Substitutions in an antibody Fv against a bacterial N-acetyltransferase

The target, a bacterial N-acetyltransferase: MAENYELIDNKERHQYEFHVEKYTPRIEYIKSINGEIFLTHTEVPAGLGGRGIGSQLVEKTLQDIERQQLRLVPLCPFIAGYIHKHPEWRRIVLRGVHV

The starting Fv: VH: EVQLVESGGGLVQPDGSLRLSCAVSGYTINILNSVNWIRQTPGKGLEWVASVLFGSYLAYNPSVKGRITISRDGSKNTFYLQMNSLRAEDTAVYYCAKTDYGDGRFGMDVWGQGTLVTVSS VL: DIQLTQSPSSLSASVGDRVTITCRASKSISGIGNKYLNWYQQKPGRAPKLLIYAASNLESGVPSRFSGSGSGTHFTLTISSLQPEDFATYYCQQGRPPYWTFGQGTKVEIK

Modelled complex:
């Protein structure tokens, strides 16, 4: 049973997602034309709870945002909480946004 | 004190046009905010019309897309709702309201008092 | 599109009564770490006023007799001891960007 999932950037639906069995845990986003990305909603289906899937999804999403050199605005409290626990990720947060 | 003040309502004929304004004072609208236009028919419910999200993103209720345009005066705290091809169904009180997304808040925490638009022949 | 349905559409109650209003969403409006359901109070001739955000959080200045609960598709607003100033219409609203919808409203009348 693999605990390392492939991040998919679903540009059509504006979300980062994993495909896990029949489930699609996801982080929804809105991108500005100015290189900002707003992470607005995180969903991990209840059947996947307690497996670390949410944290892995956030981490891989943040890695992809950094790779693209986008500036992050974490509107979803789950993601803001992740960054609070892993403050090294504040380096990609848009200047002036407090996390 | 944060205030939103709508203006520009009035009586207009079908197929006419009207421009509503929302002036924001006591607070500077920033990237963590949205300014939203909500309408209400007298004695009925509330309907979202359009928003300026995150300082620059424009979002519209599909029911009004193509007839209604929202914008911001770029150097000011003033937001506009341009309404074209007006119909009787557009008769309503139009509110502007702000959202502050800080700490995962997605509610509209400050509302104006509204401006009445009446579309009649 | 997420539709919200409130129950009841109206009610009459006496001062001191406990009042419960429900809001049912056509799709889940909860995520990990957030619940996008808000409650508003509107008095005649006034703009709506935010009471509850994120399903259960009281907005500043709102009396503690108001409380909210729920998740997924099922949410409630409770007034624990109805006061004369609570005569109003109450709306639920889903606040998940980029689209917003409101319930049809619940009118609360004081006997």
């Amino acid at each position: 049973m693999a605990e390392n999932y492939e991040l998919i950037d679903n540009k059509e639906r504006h979300q980062y997602e994993f495909h896990v069995e029949k489930y699609t845990p996801r982080i929804e986003y809105i991108k500005s034309i100015n290189g900002e990305i707003f992470l607005t909603h995180t969903e991990v289906p209840a059947g996947l709870g307690g497996r670390g899937i949410g944290s892995q999804l956030v981490e891989k999403t943040l890695q992809d945002i950094e790779r693209q050199q986008l500036r992050l605005v974490p509107l979803c409290p789950f993601i803001a909480g992740y960054i609070h626990k892993h403050p090294e990720w504040r380096r990609i947060v848009l200047r002036g946004v407090h996390v | 004190e944060v205030q939103l003040v709508e203006s520009g309502g009035g009586l207009v004929q079908p197929d006419g046009s009207l421009r509503l304004s929302c002036a924001v004072s006591g607070y500077t609208i920033n990237i963590l905010n949205s300014v939203n236009w909500i309408r209400q028919t007298p004695g009925k419910g509330l309907e979202w019309v359009a928003s300026v999200l995150f300082g620059s993103y424009l979002a519209y209720n599909p029911s009004v897309k193509g007839r209604i345009t929202i914008s911001r005066d770029g150097s000011k705290n003033t937001f506009y709702l341009q309404m074209n091809s007006l119909r009787a169904e557009d008769t309503a009180v139009y509110y502007c309201a702000k959202t502050d997304y800080g700490d995962g808040r997605f509610g509209m925490d400050v509302w104006g008092q509204g401006t009445l638009v009446t579309v009649s022949s | 599109d997420i539709q919200l349905t409130q129950s009841p559409s109206s009610l009459s109650a006496s001062v001191g009564d406990r009042v419960t209003i429900t809001c049912r969403a056509s799709k889940s409006i909860s995520g990990i770490g957030n619940k996008y359901l808000n409650w508003y109070q509107q008095k005649p001739g006034r703009a709506p006023k935010l009471l509850i955000y994120a399903a259960s959080n009281l907005e500043s200045g709102v009396p503690s007799r108001f409380s909210g609960s729920g998740s997924g598709t099922h949410f409630t607003l409770t007034i624990s001891s109805l006061q004369p100033e609570d005569f109003a219409t109450y709306y639920c609203q889903q606040g998940r960007p980029p689209y917003w919808t409101f319930g049809q409203g619940t009118k609360v009348e004081i006997k």

HC and LC mark the binder's heavy and light chains, and numbering is sequential along each chain. All structures and binding changes here are computational predictions, and none has been checked by experiment.

The site lies mostly on target strands. The HC loops cover a hydrophobic patch that includes target Ile30, Phe38, Leu75 and Leu94. The LC loops meet the polar target residues Glu28, Thr40, His41 and Thr42, along with Val44, Pro77 and Phe78. Each trial modifies the working design, meaning the best so far, which is initially the starting Fv.

Trial 1 changes LC Tyr36 to Gln and LC Arg96 to Asn, and predicted affinity falls. Both original residues hydrogen-bond to target His41. The tyrosine also bonds to the target Thr40 backbone, and the arginine forms a salt bridge with target Glu28. The variant cannot be placed reliably, but shorter, neutral amides probably fail to maintain this network.

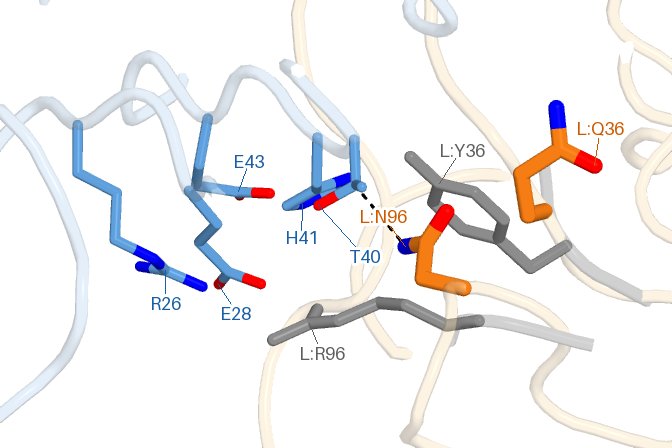
LC Tyr36 to Gln and LC Arg96 to Asn, with old side chains gray, new ones orange, and target residues including Glu28, Thr40 and His41 blue. Dashes in these pictures mark polar contacts in a single prediction; some don't hold up in repeat predictions, and the text doesn't count them.

Trial 2, LC Gly31 to Glu with LC Ile32 to Leu, lowers predicted affinity. The glycine grazes target His41 and Thr42, while the isoleucine pairs backbones with Thr42 and rests on Val44 and Phe78. The new binding geometry is uncertain, so crowding by glutamate is only a possibility.

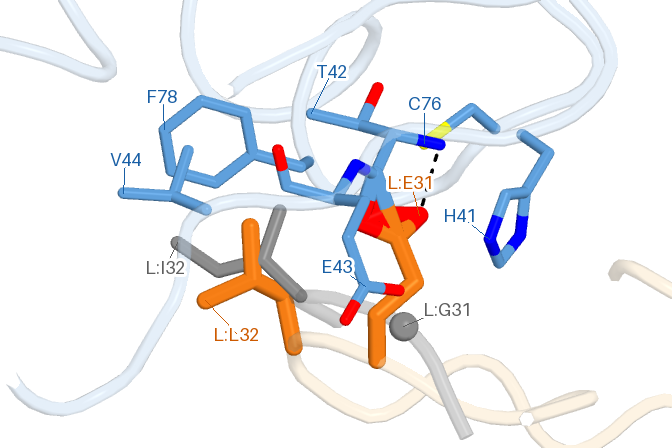
LC Gly31 to Glu and LC Ile32 to Leu near target His41, Thr42, Val44 and Phe78.

In trial 3, HC Tyr101 to Ile accompanies LC Gly33 to Trp. Predicted affinity falls. The tyrosine lies against target Leu75, and the glycine skims target Pro77. Tryptophan may be too bulky there, though no dependable model of the complex emerges.

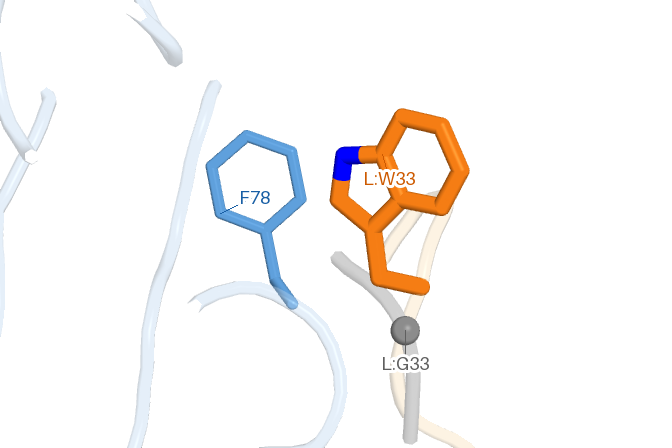
LC Gly33 to Trp beside target Phe78.

With HC Ile31 to Val and LC Ile32 to Leu in trial 4, predicted affinity rises. Valine keeps target Phe38 and Leu94 but leaves Glu36. Leucine preserves the backbone bond and hydrophobic contacts while adding packing against target Thr42. Either could help, and the result points toward glutamate as the problem in trial 2. Both substitutions enter the working design.

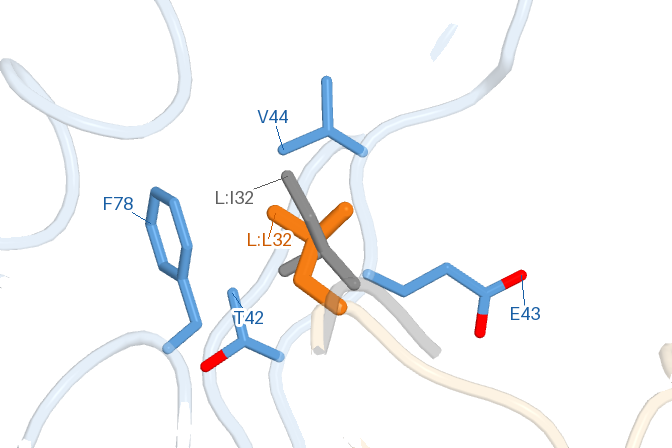
LC Ile32 to Leu among target Thr42, Val44 and Phe78.

Trial 5 combines HC Phe106 to Val, LC Gly31 to Asn and LC Pro98 to Thr, and predicted affinity falls. Valine loses the ring's contact with target Leu75, and LC position 98 stays peripheral. The new asparagine bonds to the target Val44 backbone, and LC Asn34 to that of Phe78. However, hydrogen bonds disappear from LC Leu32, Tyr36 and Arg96 to target Thr42, Thr40 and His41, respectively. The gains apparently do not cover the losses.

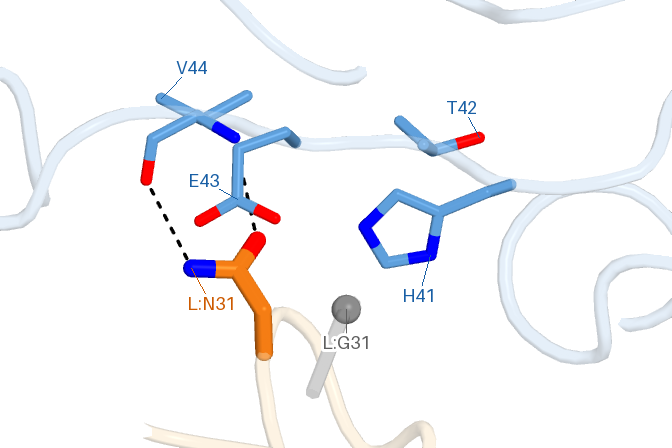
LC Gly31 to Asn alongside target His41 through Val44.

Trial 6 pairs HC Phe54 to Met with LC Arg96 to Thr. Predicted affinity falls sharply. The phenylalanine spans target Ile30, Phe38 and Leu75. The variant's placement is unresolved, but flexible methionine may cover that patch poorly, and threonine cannot form the salt bridge to target Glu28.

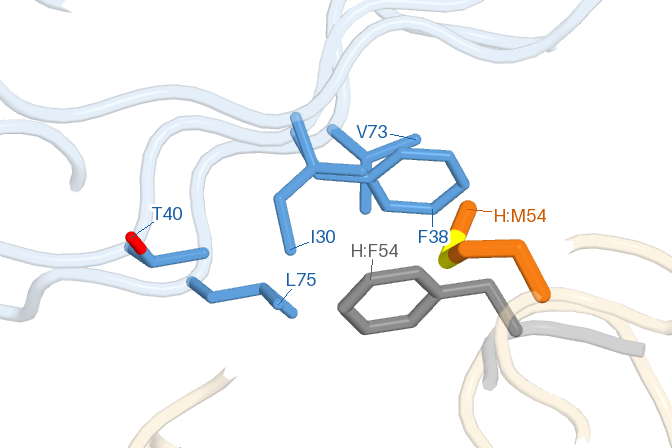
HC Phe54 to Met, overlaid on the earlier pose, with target Ile30, Phe38 and Leu75.

HC Leu32 to Glu and HC Tyr101 to Gly, in trial 7, bring a large fall in predicted affinity. The leucine borders target Val73, Leu75 and Val97, an unpromising setting for a charge, and glycine removes the ring that meets Leu75. Both explanations are inferences, since the variant has no reliable pose.

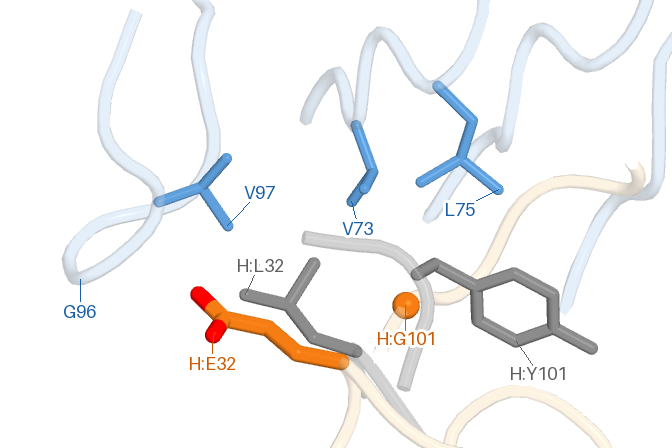
HC Leu32 to Glu and HC Tyr101 to Gly, overlaid on the earlier pose, with target Val73, Leu75 and Val97.

Trial 8 makes HC Leu32 to Val, LC Leu32 to Glu and LC Arg96 to Asn, and predicted affinity falls steeply. The new contacts cannot be assigned. Likely costs are a carboxylate facing target Val44 and Phe78, no positive partner for Glu28, and a shorter reach toward Val97.

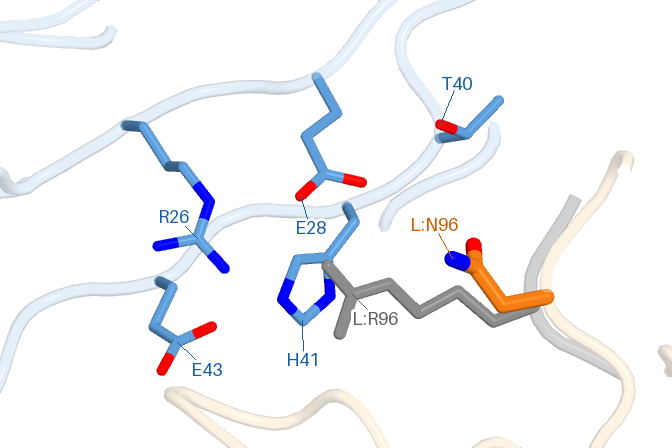
LC Arg96 to Asn, overlaid on the earlier pose, with target Arg26, Glu28 and His41.

For trial 9, HC Tyr57 to Trp plus LC Leu32 to Ala, predicted affinity falls. Tryptophan meets target Ile30 as tyrosine does, gaining no new partner. Alanine keeps the backbone bond to target Thr42 and contact with Phe78 but no longer reaches Val44, suggesting that side-chain length matters here.

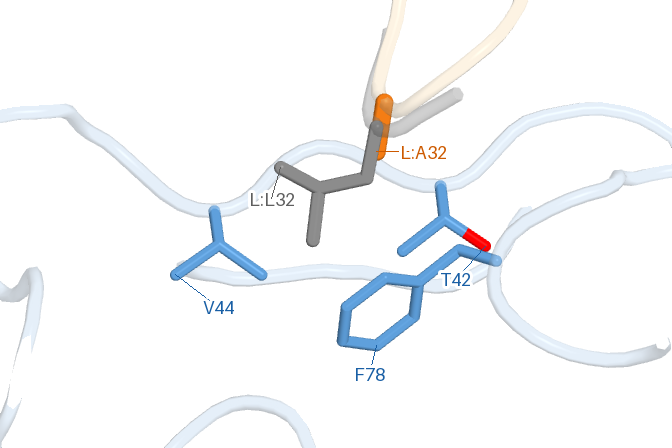
LC Leu32 to Ala with target Thr42, Val44 and Phe78.

Trial 10 introduces HC Phe54 to Leu and HC Tyr101 to Pro, lowering predicted affinity. Leucine retains target Ile30, Phe38 and Leu75, whereas proline only brushes Leu75. That reduced packing, or proline's constraint on the loop, could be responsible.

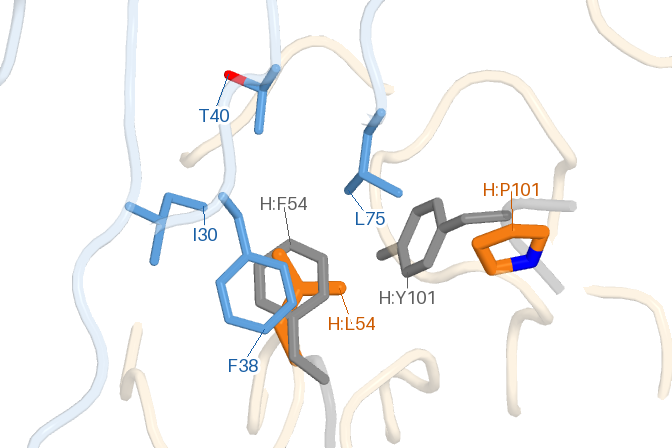
HC Phe54 to Leu and HC Tyr101 to Pro near target Ile30, Phe38 and Leu75.

Trial 11 changes HC Ala59 to Ser and LC Ser30 to Thr, and predicted affinity rises. HC position 59 has no persistent target contact either way, LC position 30 still just grazes target His41, and LC Arg96 loses its hydrogen bond to that histidine. The contacts do not explain the gain. Both substitutions are carried forward.

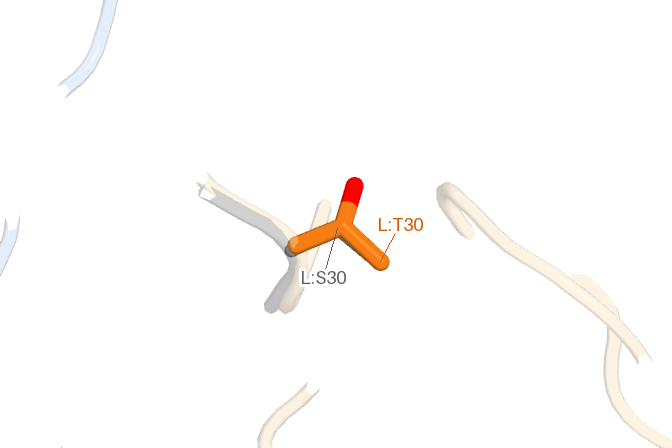
LC Ser30 to Thr, with no target residue near enough to draw.

After HC Tyr101 to Pro and LC Leu32 to Gly in trial 12, predicted affinity falls a long way. The original side chains cover target Leu75 and target Val44 and Phe78, respectively. No trustworthy pose results, but the pair plausibly weakens both chains' hydrophobic contacts at once.

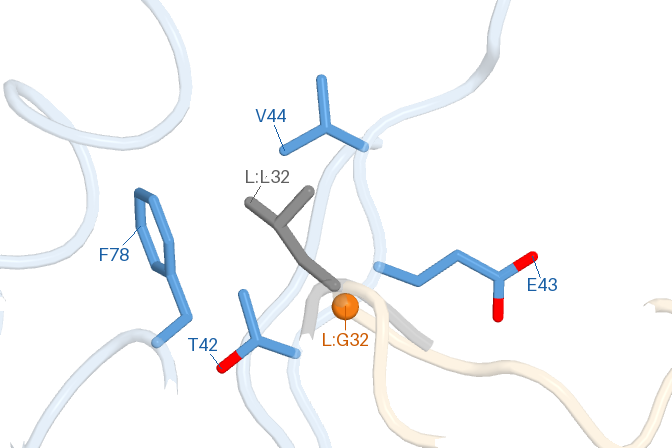
LC Leu32 to Gly, overlaid on the earlier pose, with target Thr42, Val44 and Phe78.

Trial 13 is HC Tyr101 to Phe with LC Asn34 to Asp. Predicted affinity falls. Phenylalanine makes only marginal contact with target Leu75. Aspartate keeps target Pro77, loses Cys76 and hydrogen-bonds to His41, which also regains its bond with LC Arg96. Weaker packing or the cost of desolvating a charge may outweigh those bonds.

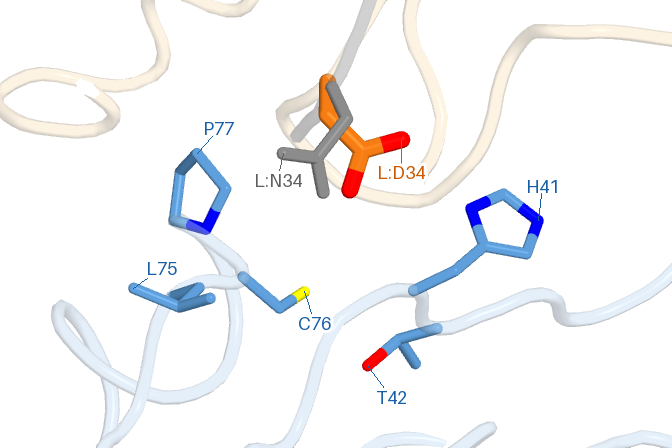
LC Asn34 to Asp near target His41, Cys76 and Pro77.

In trial 14, HC Phe106 to Ala and LC Gly31 to Gln make predicted affinity fall sharply. The bound arrangement is uncertain. Alanine probably gives up the ring's packing against target Leu75, while glutamine adds bulk where glycine sits close to target His41 and Thr42.

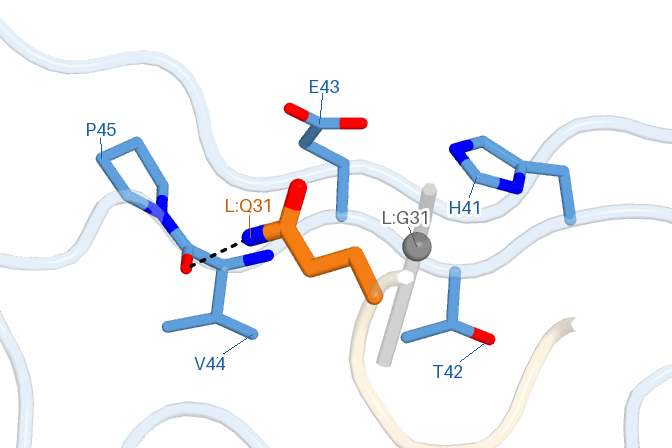
LC Gly31 to Gln beside target His41 through Pro45.

Trial 15 combines HC Leu32 to Lys with HC Tyr57 to Phe, and the fall in predicted affinity is large. In the working design the leucine rests against target Val97, whereas lysine only skims Val97 and His98. Phenylalanine keeps target Ile30. A charge in hydrophobic surroundings looks the likelier cause, though the missing hydroxyl may contribute.

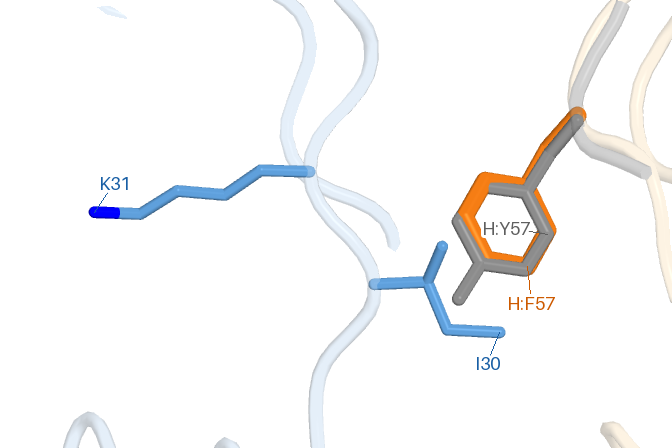
HC Tyr57 to Phe with target Ile30 and Lys31.

With HC Phe54 to Tyr and HC Tyr101 to Glu in trial 16, predicted affinity falls. The new tyrosine preserves contact with target Ile30, Phe38 and Leu75. Glutamate hardly engages Leu75 and is presumably a poor replacement for an aromatic ring beside it.

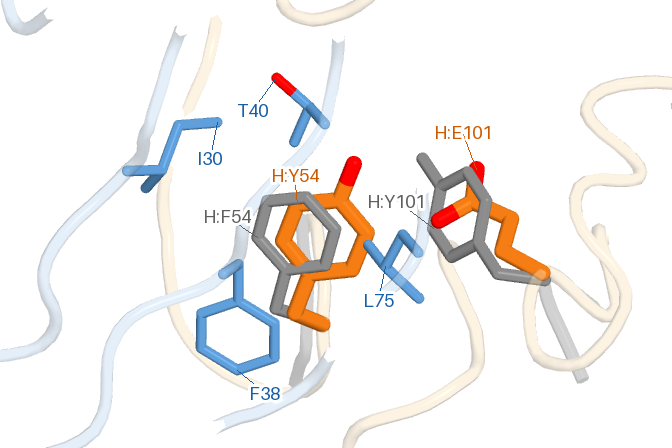
HC Phe54 to Tyr and HC Tyr101 to Glu with target Ile30, Phe38 and Leu75.

Trial 17 brings together HC Phe106 to Trp, LC Ile29 to Val and LC Trp100 to Leu. Predicted affinity rises. The larger ring stays on target Leu75, and neither LC position has a lasting target contact before or after. Elsewhere, HC Phe54 gains target Thr40, and LC Asn34 hydrogen-bonds to the target Thr40 and Leu75 backbones. The loops may settle more closely, but no single substitution can be credited. All three are kept.

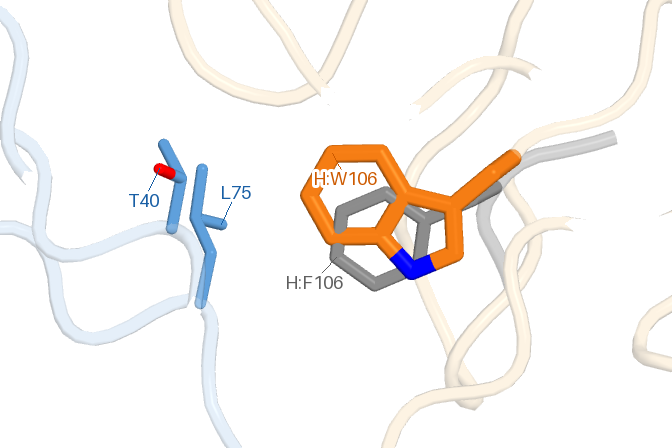
HC Phe106 to Trp near target Thr40 and Leu75.

That makes the trial 17 variant the best overall: VH: EVQLVESGGGLVQPDGSLRLSCAVSGYTINVLNSVNWIRQTPGKGLEWVASVLFGSYLSYNPSVKGRITISRDGSKNTFYLQMNSLRAEDTAVYYCAKTDYGDGRWGMDVWGQGTLVTVSS VL: DIQLTQSPSSLSASVGDRVTITCRASKSVTGLGNKYLNWYQQKPGRAPKLLIYAASNLESGVPSRFSGSGSGTHFTLTISSLQPEDFATYYCQQGRPPYLTFGQGTKVEIK

It carries HC Ile31 to Val, Ala59 to Ser and Phe106 to Trp, plus LC Ile29 to Val, Ser30 to Thr, Ile32 to Leu and Trp100 to Leu. Its predicted affinity is far above the starting Fv's, with moderate confidence in the modelled interface.

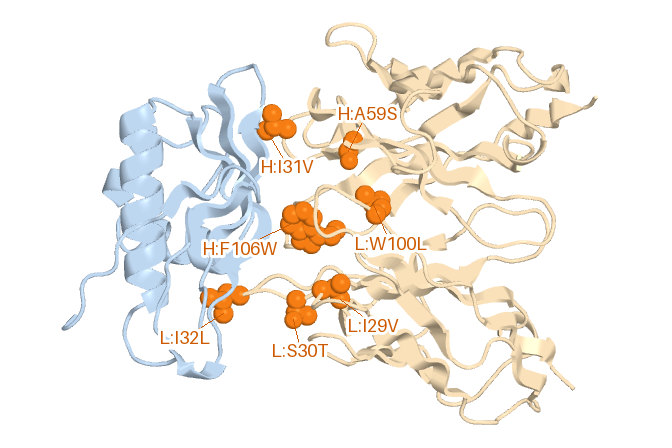
The final complex, with the target pale blue, the binder pale orange and substituted side chains as orange spheres.

On the hydrophobic patch, the predictions favor aromatic coverage: HC Phe54 across target Ile30, Phe38 and Leu75, HC Tyr57 on Ile30, and HC Trp106 and Tyr101 at or near Leu75. Aliphatic residues suit the edges, with HC Val31 on target Phe38 and Leu94, and HC Leu32 near Val97.

Across the rest of the site, they favor LC Leu32 pairing backbones with target Thr42 while reaching Val44 and Phe78. They also favor LC Asn34 and Tyr36 hydrogen-bonding to the target backbone, LC Tyr36 engaging target His41, and a positive LC Arg96 opposite target Glu28.

Since substitutions always come in groups, each positional preference is an inference. With that caveat, the predictions argue against charge at position 32 of either chain, shrinking HC position 106 or LC position 32, replacing HC Tyr101 or LC Arg96, and adding a side chain at LC Gly31.